Student: How does a nanobody grip a surface that mixes acidic and basic side chains with exposed aromatic rings? That is the problem on this DUF4062 domain-containing protein.

The target is: MRHIRIFISSVQKELAEERRVIRDYVRRDALLHQFFDVFLFEDLPASDRRTDDVYLEEVGRCSIYMGILGNEYGSTDSTGLSPTEREFDHATAYGKTRLIFVKGTEDGGRDPKMMALIHKAGGQLIR

The starting nanobody, numbered sequentially, is: QVQLVESGGGLVQPGGSLRLSCAASGSISRRSTKGWYRQAPGKQRELVAHITRRSFPNYADSVKGRFTISRDNAKNTVYLQMNSLKPEDTAVYYCNEETRSEGASYYDGSGTYVSWGQGTQVTVSS

The predicted pose of the binder on its target:
Amino acid sequence: MRHIRIFISSVQKELAEERRVIRDYVRRDALLHQFFDVFLFEDLPASDRRTDDVYLEEVGRCSIYMGILGNEYGSTDSTGLSPTEREFDHATAYGKTRLIFVKGTEDGGRDPKMMALIHKAGGQLIR
Amino acid sequence: QVQLVESGGGLVQPGGSLRLSCAASGSISRRSTKGWYRQAPGKQRELVAHITRRSFPNYADSVKGRFTISRDNAKNTVYLQMNSLKPEDTAVYYCNEETRSEGASYYDGSGTYVSWGQGTQVTVSS
Repeated sequence: MRHIRIFISSVQKELAEERRVIRDYVRRDALLHQFFDVFLFEDLPASDRRTDDVYLEEVGRCSIYMGILGNEYGSTDSTGLSPTEREFDHATAYGKTRLIFVKGTEDGGRDPKMMALIHKAGGQLIR
Repeated sequence: QVQLVESGGGLVQPGGSLRLSCAASGSISRRSTKGWYRQAPGKQRELVAHITRRSFPNYADSVKGRFTISRDNAKNTVYLQMNSLKPEDTAVYYCNEETRSEGASYYDGSGTYVSWGQGTQVTVSS
């Protein structure tokens, strides 16, 4: 059976439990596990997680990019982008189906850069 | 420290082909992700294609099926084969590479460096 790959994109420390719950729900559901594979970067062996560009390969392989946008923006590189925004930008450029969820009901506690990313996403936002 | 030099741009008719090359100098180019971006006048620079160090290619939707990225690690060179060119492909094409310090990880953020070439002009006009 062909599986649809879902790439979960979020700040890992802030949203670790949410990432785990989504993965486990899909894997345990009698119907969903037959159609979907959920990818979490932290499920890779540690040696693979240290490879600079594995995230590009995994975003490229996915059919669905699922962004979960919380309060924190994440760690930025020398270009000022977090892993979450880099993943979003590549999924957008690659033409992937994007499902965007915004966690929380309070925008006042949110990093301004995360607020900007949410506005950039502009698509389906689920709070 | 890494210097990137693009070549192969030029003027071509619609439907034509060009092959861009980007030669890297420096000590650690083989261990990097390489990419091609383009910028048309008055527009933001946009991704065209990336190729990982394991030679996994990814393409912008607008060029998929027409462009092919490849790399030659022995020569520290990345290529972009552009076929079926359209006037919309007219832009300055830049190569880049992204490197990290030894020990740095994707989520760490520290030690990440992006280098850009000076660009090569591609013009598609009848």

Tutor: It has to suit both the charged and the greasy patches. Every structure and binding verdict here comes from computation, not experiment.

Student: Take Y59F+Y106R+Y113W. Binder Tyr106, in CDR3, lies against target Phe41, Tyr55, Pro83, Arg86 and Glu87; the other two tyrosines only graze the target. Is this candidate stronger?

Tutor: No, it is predicted weaker, with no reliable pose. Arginine may suit that partly aromatic patch poorly.

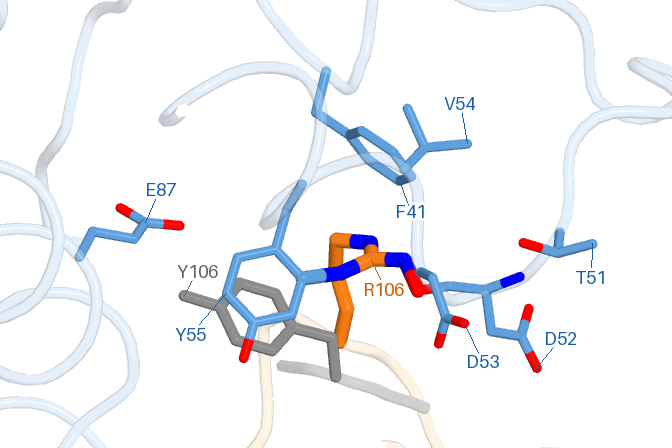
Y106R near target Phe41, Tyr55 and Glu87, with the old side chain gray, the new orange and target residues blue. The close-ups each come from a single predicted structure, whose polar contacts are dashed; the description keeps to bonds found in a majority of the models.

Student: Characterise R54K+N58T+S105K+Y107H. In CDR2, Arg54 pairs with target Glu57, and Asn58 touches target Leu56 and Tyr94. In CDR3, Ser105 is free, while Tyr107 hydrogen-bonds to target Gln12 and Glu87.

Tutor: Very unfavourable: predicted binding suffers badly, and the pose is uncertain. Histidine may not reach Tyr107's partners.

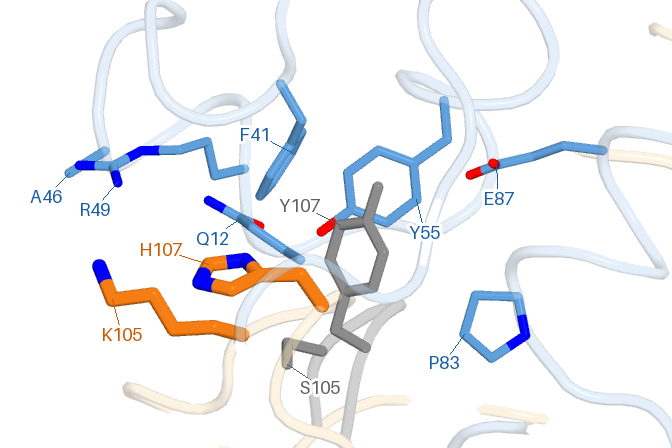
Y107H and S105K with target Gln12, Phe41, Arg49 and Glu87.

Student: True or false: N58L, removing the hydrogen bond to target Leu56's backbone, weakens binding.

Tutor: False; predicted binding barely shifts. Leucine nestles against target Leu56, Gly60 and Tyr94, perhaps repaying the lost bond. The baseline stays.

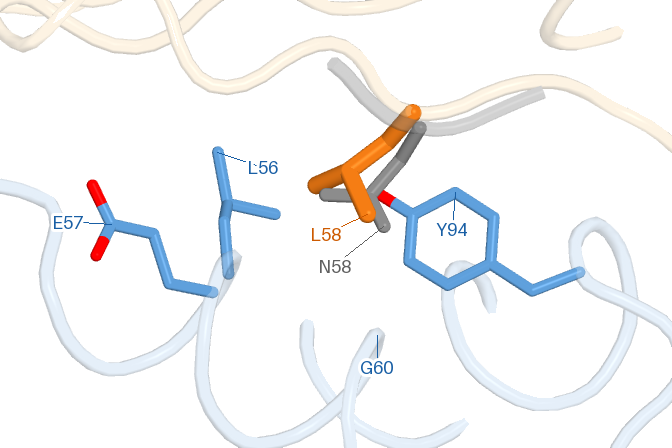
N58L with target Leu56, Gly60 and Tyr94.

Student: Assume F56K+N58T+R100K. Besides Asn58, this replaces Phe56, resting on target Glu57 and Arg61, and Arg100, on target Asp52. Does binding drop?

Tutor: Yes, it is predicted to drop steeply, without a dependable pose. Lysine at 56 might be repelled by target Arg61.

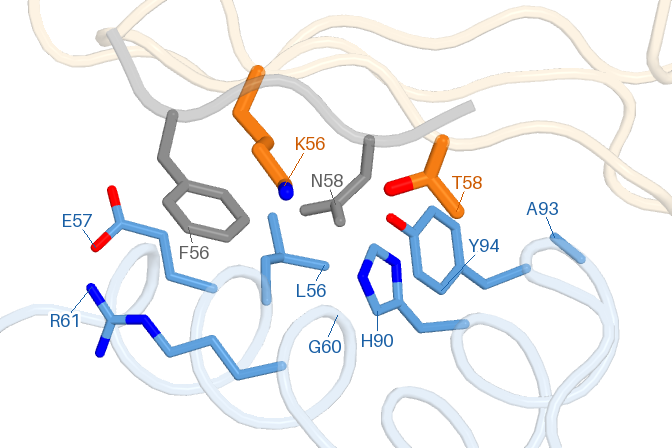
N58T and F56K with target Leu56, Glu57, Arg61 and Tyr94.

Student: CDR3's Gly109 brushes the target's Thr76–Ser78 loop. Is G109A stronger?

Tutor: No, predicted equivalent, so it is not kept. Alanine touches that loop and target Pro83 and adds a backbone bond to target Ser75, to no evident benefit.

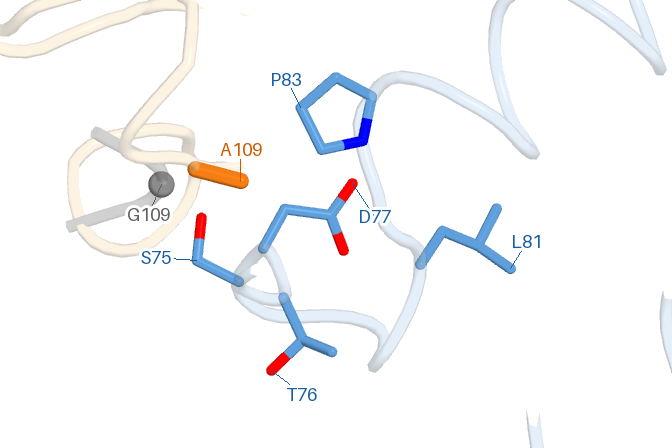
G109A with target Ser75, Thr76, Asp77 and Pro83.

Student: Characterise T52L+F56Y+Y107S. Thr52 hydrogen-bonds to target Glu57, Phe56 rests on it, and Tyr107 covers target Phe41 and Pro83.

Tutor: Strongly unfavourable in the prediction, with no trustworthy pose. Leucine cannot make threonine's bond and serine lacks the ring; either could matter.

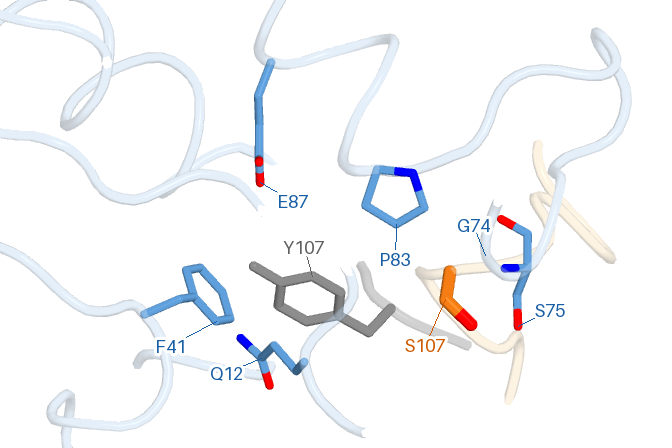
Y107S overlaid on the baseline's pose, with target Gln12, Phe41, Pro83 and Glu87.

Student: True or false: N58L+R100Q+Y106G weakens binding. The old residues touch target Tyr94, Asp52 and Tyr55, respectively.

Tutor: True, it is predicted weaker, and its placement is unclear. N58L alone is neutral, so suspicion falls on the others, especially glycine's missing side chain.

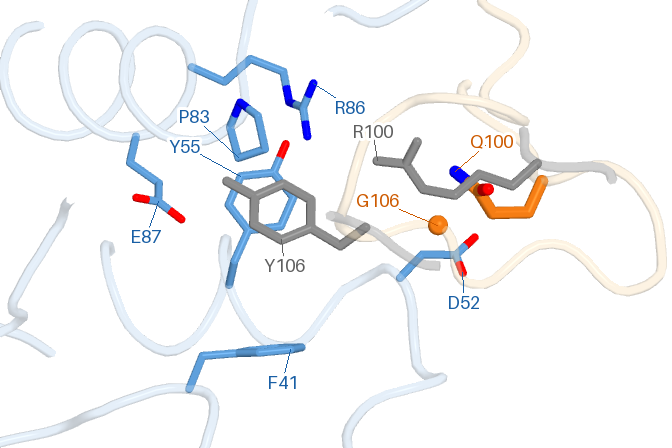
Y106G and R100Q with target Asp52, Tyr55, Pro83 and Arg86.

Student: Assume T52V+R53Y+Y107L. Thr52 and Tyr107 bond to target glutamates, and Arg53 meets target Thr51 and Asp53. Does binding drop?

Tutor: Yes, a large drop is predicted, with no settled pose. Losing hydroxyls and a positive charge beside acidic residues is a plausible cause.

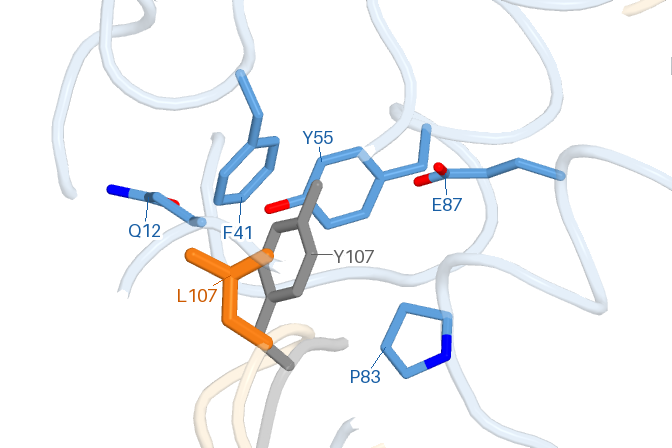
Y107L with target Gln12, Phe41, Tyr55 and Glu87.

Student: Gly111, in CDR3, has no lasting contact. Is G111D stronger?

Tutor: Yes, predicted stronger, and it becomes the baseline. Aspartate only skims target Ser78, but binder Arg53 and Arg100 gain salt bridges to target Asp52 and Asp77. The benefit may be indirect, through loop shape.

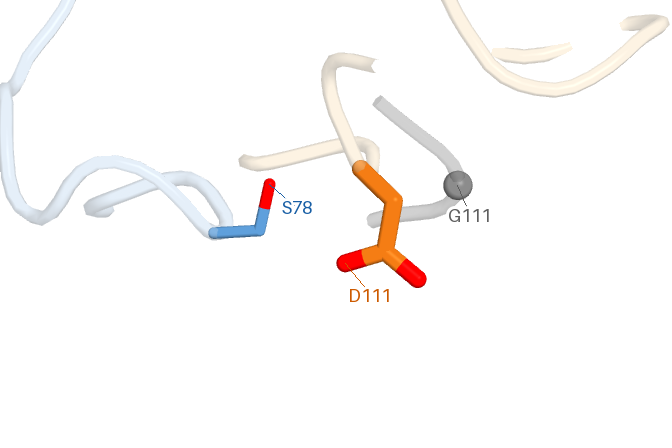
G111D with target Ser78.

Student: Characterise N58L+Y59L+R100Y+T112I. Asn58 bonds to target Leu56 and Tyr94, which Tyr59 grazes. Arg100 pairs with target Asp77 but sits near target Arg86; Thr112 bonds to Asp77 too.

Tutor: Favourable: predicted binding improves, and all four carry forward. Leu58 rests on target Leu56 and Tyr94, Leu59 stays peripheral, Tyr100 hydrogen-bonds to target Tyr55, and Ile112 meets target Asp77 and Arg86. Relieving repulsion between the arginines may help, though no swap is isolated.

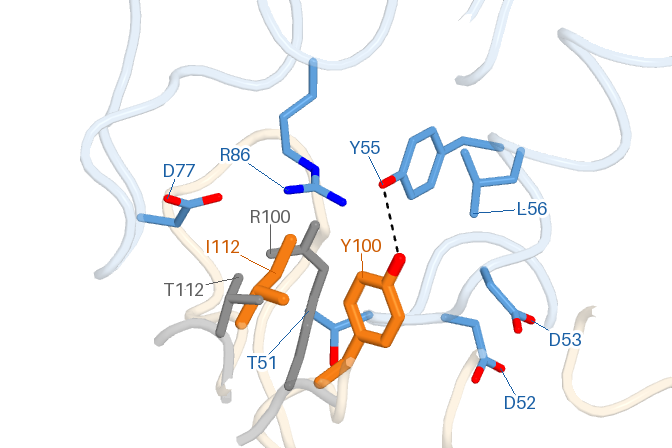
R100Y and T112I with target Asp52, Tyr55, Asp77 and Arg86.

Student: True or false: L59D+A104L+G109A weakens binding. The old residues just brush target Tyr94, Arg50 and Ser75, respectively.

Tutor: True, as modelled. The new side chains add no contact, and binder Tyr100 loses target Tyr55, perhaps because CDR3 shifts.

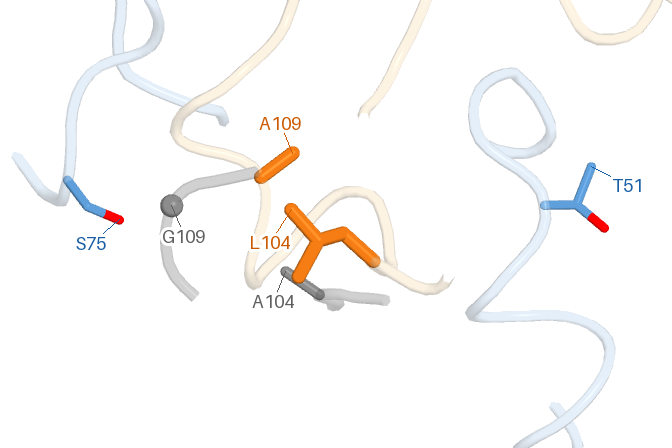
A104L and G109A with target Thr51 and Ser75.

Student: Assume L58I+G103S+S105G+D111N. Leu58 lies on target Leu56 and Tyr94, Gly103 is free, Ser105 skims target Arg49, and Asp111 now hydrogen-bonds to target Ser78. Does binding drop?

Tutor: Yes, it is predicted to fall sharply. Ile58 keeps its partners, but Asn111 lets go of target Ser78 and binder Tyr106 leaves target Tyr55. That fits a useful role for aspartate without proving it.

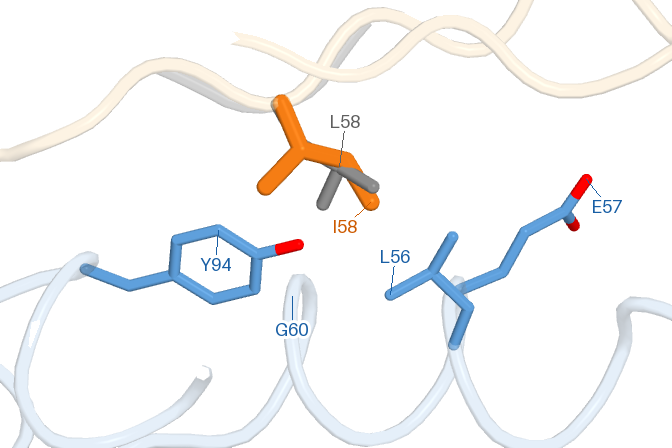
L58I with target Leu56, Glu57 and Tyr94.

Student: CDR3's Tyr113 hardly reaches target Ser78. Is Y113W stronger?

Tutor: No, computed as equivalent, and not kept. Tryptophan leans on that serine, which probably offers a large ring little.

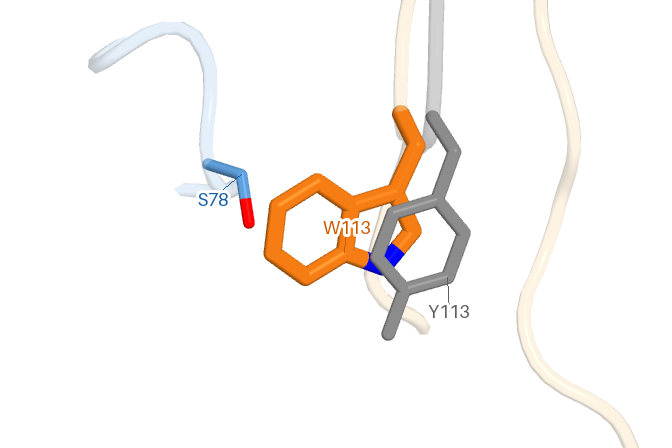
Y113W with target Ser78.

Student: Characterise L58F+I112T+Y113L. Leu58 sits against target Leu56 and Tyr94, Ile112 against target Asp77 and Arg86, and Tyr113 at the rim.

Tutor: Very unfavourable: predicted binding suffers heavily, leaving no credible pose. A ring at 58 may fit badly, but the blame cannot be assigned.

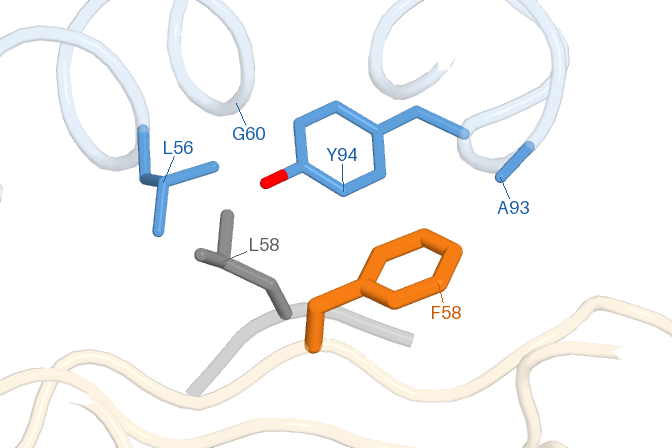
L58F with target Leu56, Gly60, Ala93 and Tyr94.

Student: True or false: S32T+S101N+G109S weakens binding. CDR1's Ser32 grazes target Asp53, Ser101 is free, and Gly109 grazes target Ser75.

Tutor: True, it is predicted weaker. Their contacts hardly change and explain little, though binder Tyr100 loses its bond to target Tyr55.

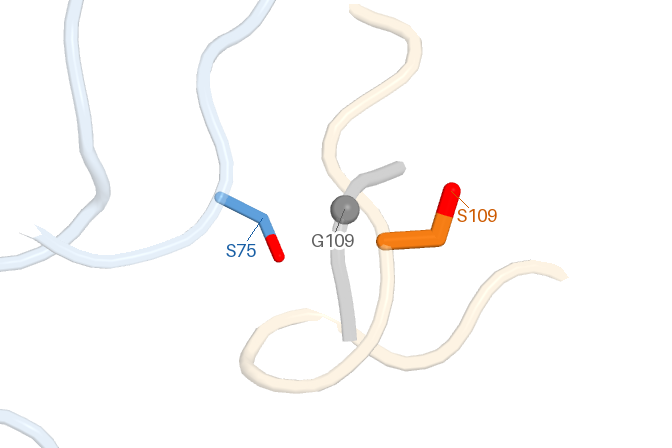
G109S with target Ser75.

Student: Assume L58Y alone, replacing the leucine against target Leu56 and Tyr94. Does binding drop?

Tutor: Yes, a steep drop is predicted. Tyrosine bonds to target Tyr94's backbone but abandons Leu56, while binder His50 loses target His90 and framework Asp61 loses target Ala93 and Gly95. The ring seems to pry this edge apart, as phenylalanine might too.

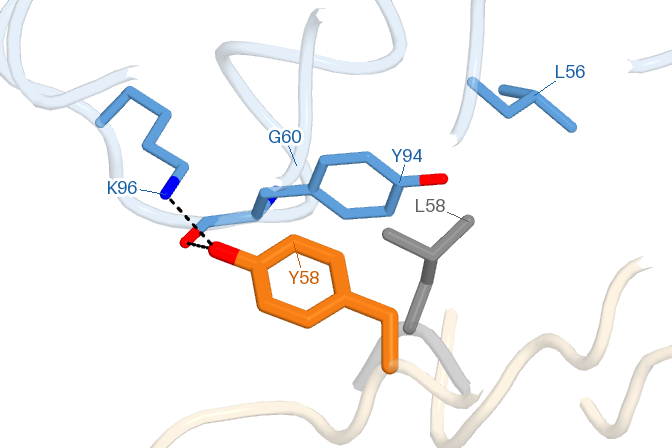
L58Y with target Leu56, Gly60, Tyr94 and Lys96.

Student: What about S32L+Y106I+V114I? Ser32 and Val114 skim target Asp53 and Thr79; Tyr106 covers target Phe41, Tyr55 and Pro83 and bonds to target Glu87. Is it stronger?

Tutor: Yes, predicted stronger, so all three stay. Ile106 keeps target Tyr55 and Pro83, while Leu32 and Ile114 touch little or nothing. Binder Arg54 gains a salt bridge to target Asp48, and binder Thr99 and Tyr100 bond to target Asp52. Position 106 may need hydrophobic bulk, which arginine and glycine supply poorly, more than a ring, though it never changes alone.

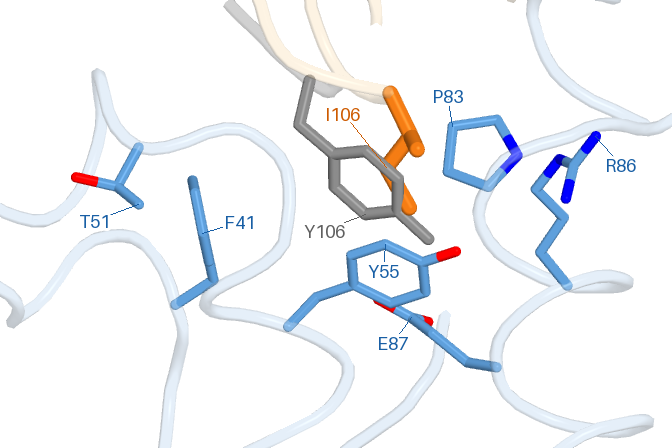
Y106I with target Phe41, Tyr55, Pro83 and Glu87.

Student: Which design is best overall?

Tutor: That one, S32L+N58L+Y59L+R100Y+Y106I+G111D+T112I+V114I. It is predicted to bind far better than the start, with a confidently modelled interface.

Its sequence is: QVQLVESGGGLVQPGGSLRLSCAASGSISRRLTKGWYRQAPGKQRELVAHITRRSFPLLADSVKGRFTISRDNAKNTVYLQMNSLKPEDTAVYYCNEETYSEGASIYDGSDIYISWGQGTQVTVSS

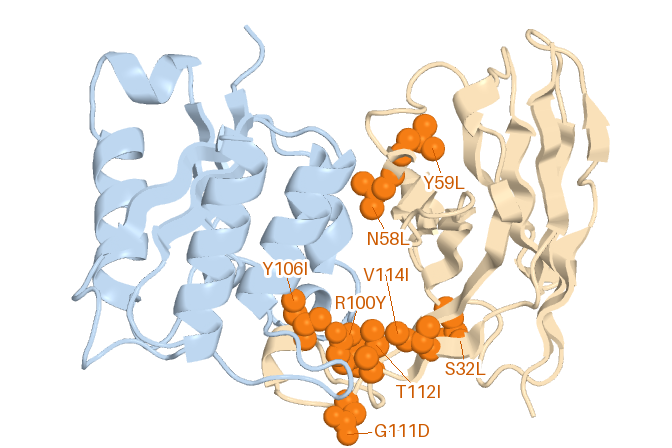
The final complex, target pale blue and binder pale orange, with side chains that differ from the start as orange spheres.

Student: So what does this target want?

Tutor: The predictions favour binder Ile106 and Tyr107 over the target's Phe41, Tyr55 and Pro83 patch, with Tyr107's hydroxyl reaching target Glu87. Along the acidic stretch from target Asp48 to Glu57, they favour hydrogen bonds from Thr33 and Thr52 and positive charge from Arg53 and Arg54, with Phe56 alongside. Leucine suits position 58, and framework Leu47, Asp61 and Lys64 hold the region around target Tyr94. Near target Asp77, Ser78 and Arg86, the favoured set is uncharged Tyr100, acidic Asp111 and hydrophobic Ile112.

They argue against a ring at 58 and against replacing Tyr107, although the Tyr107 evidence comes entirely from combined swaps. Extra contact at the rim, at 109 or 113, brings no predicted gain by itself.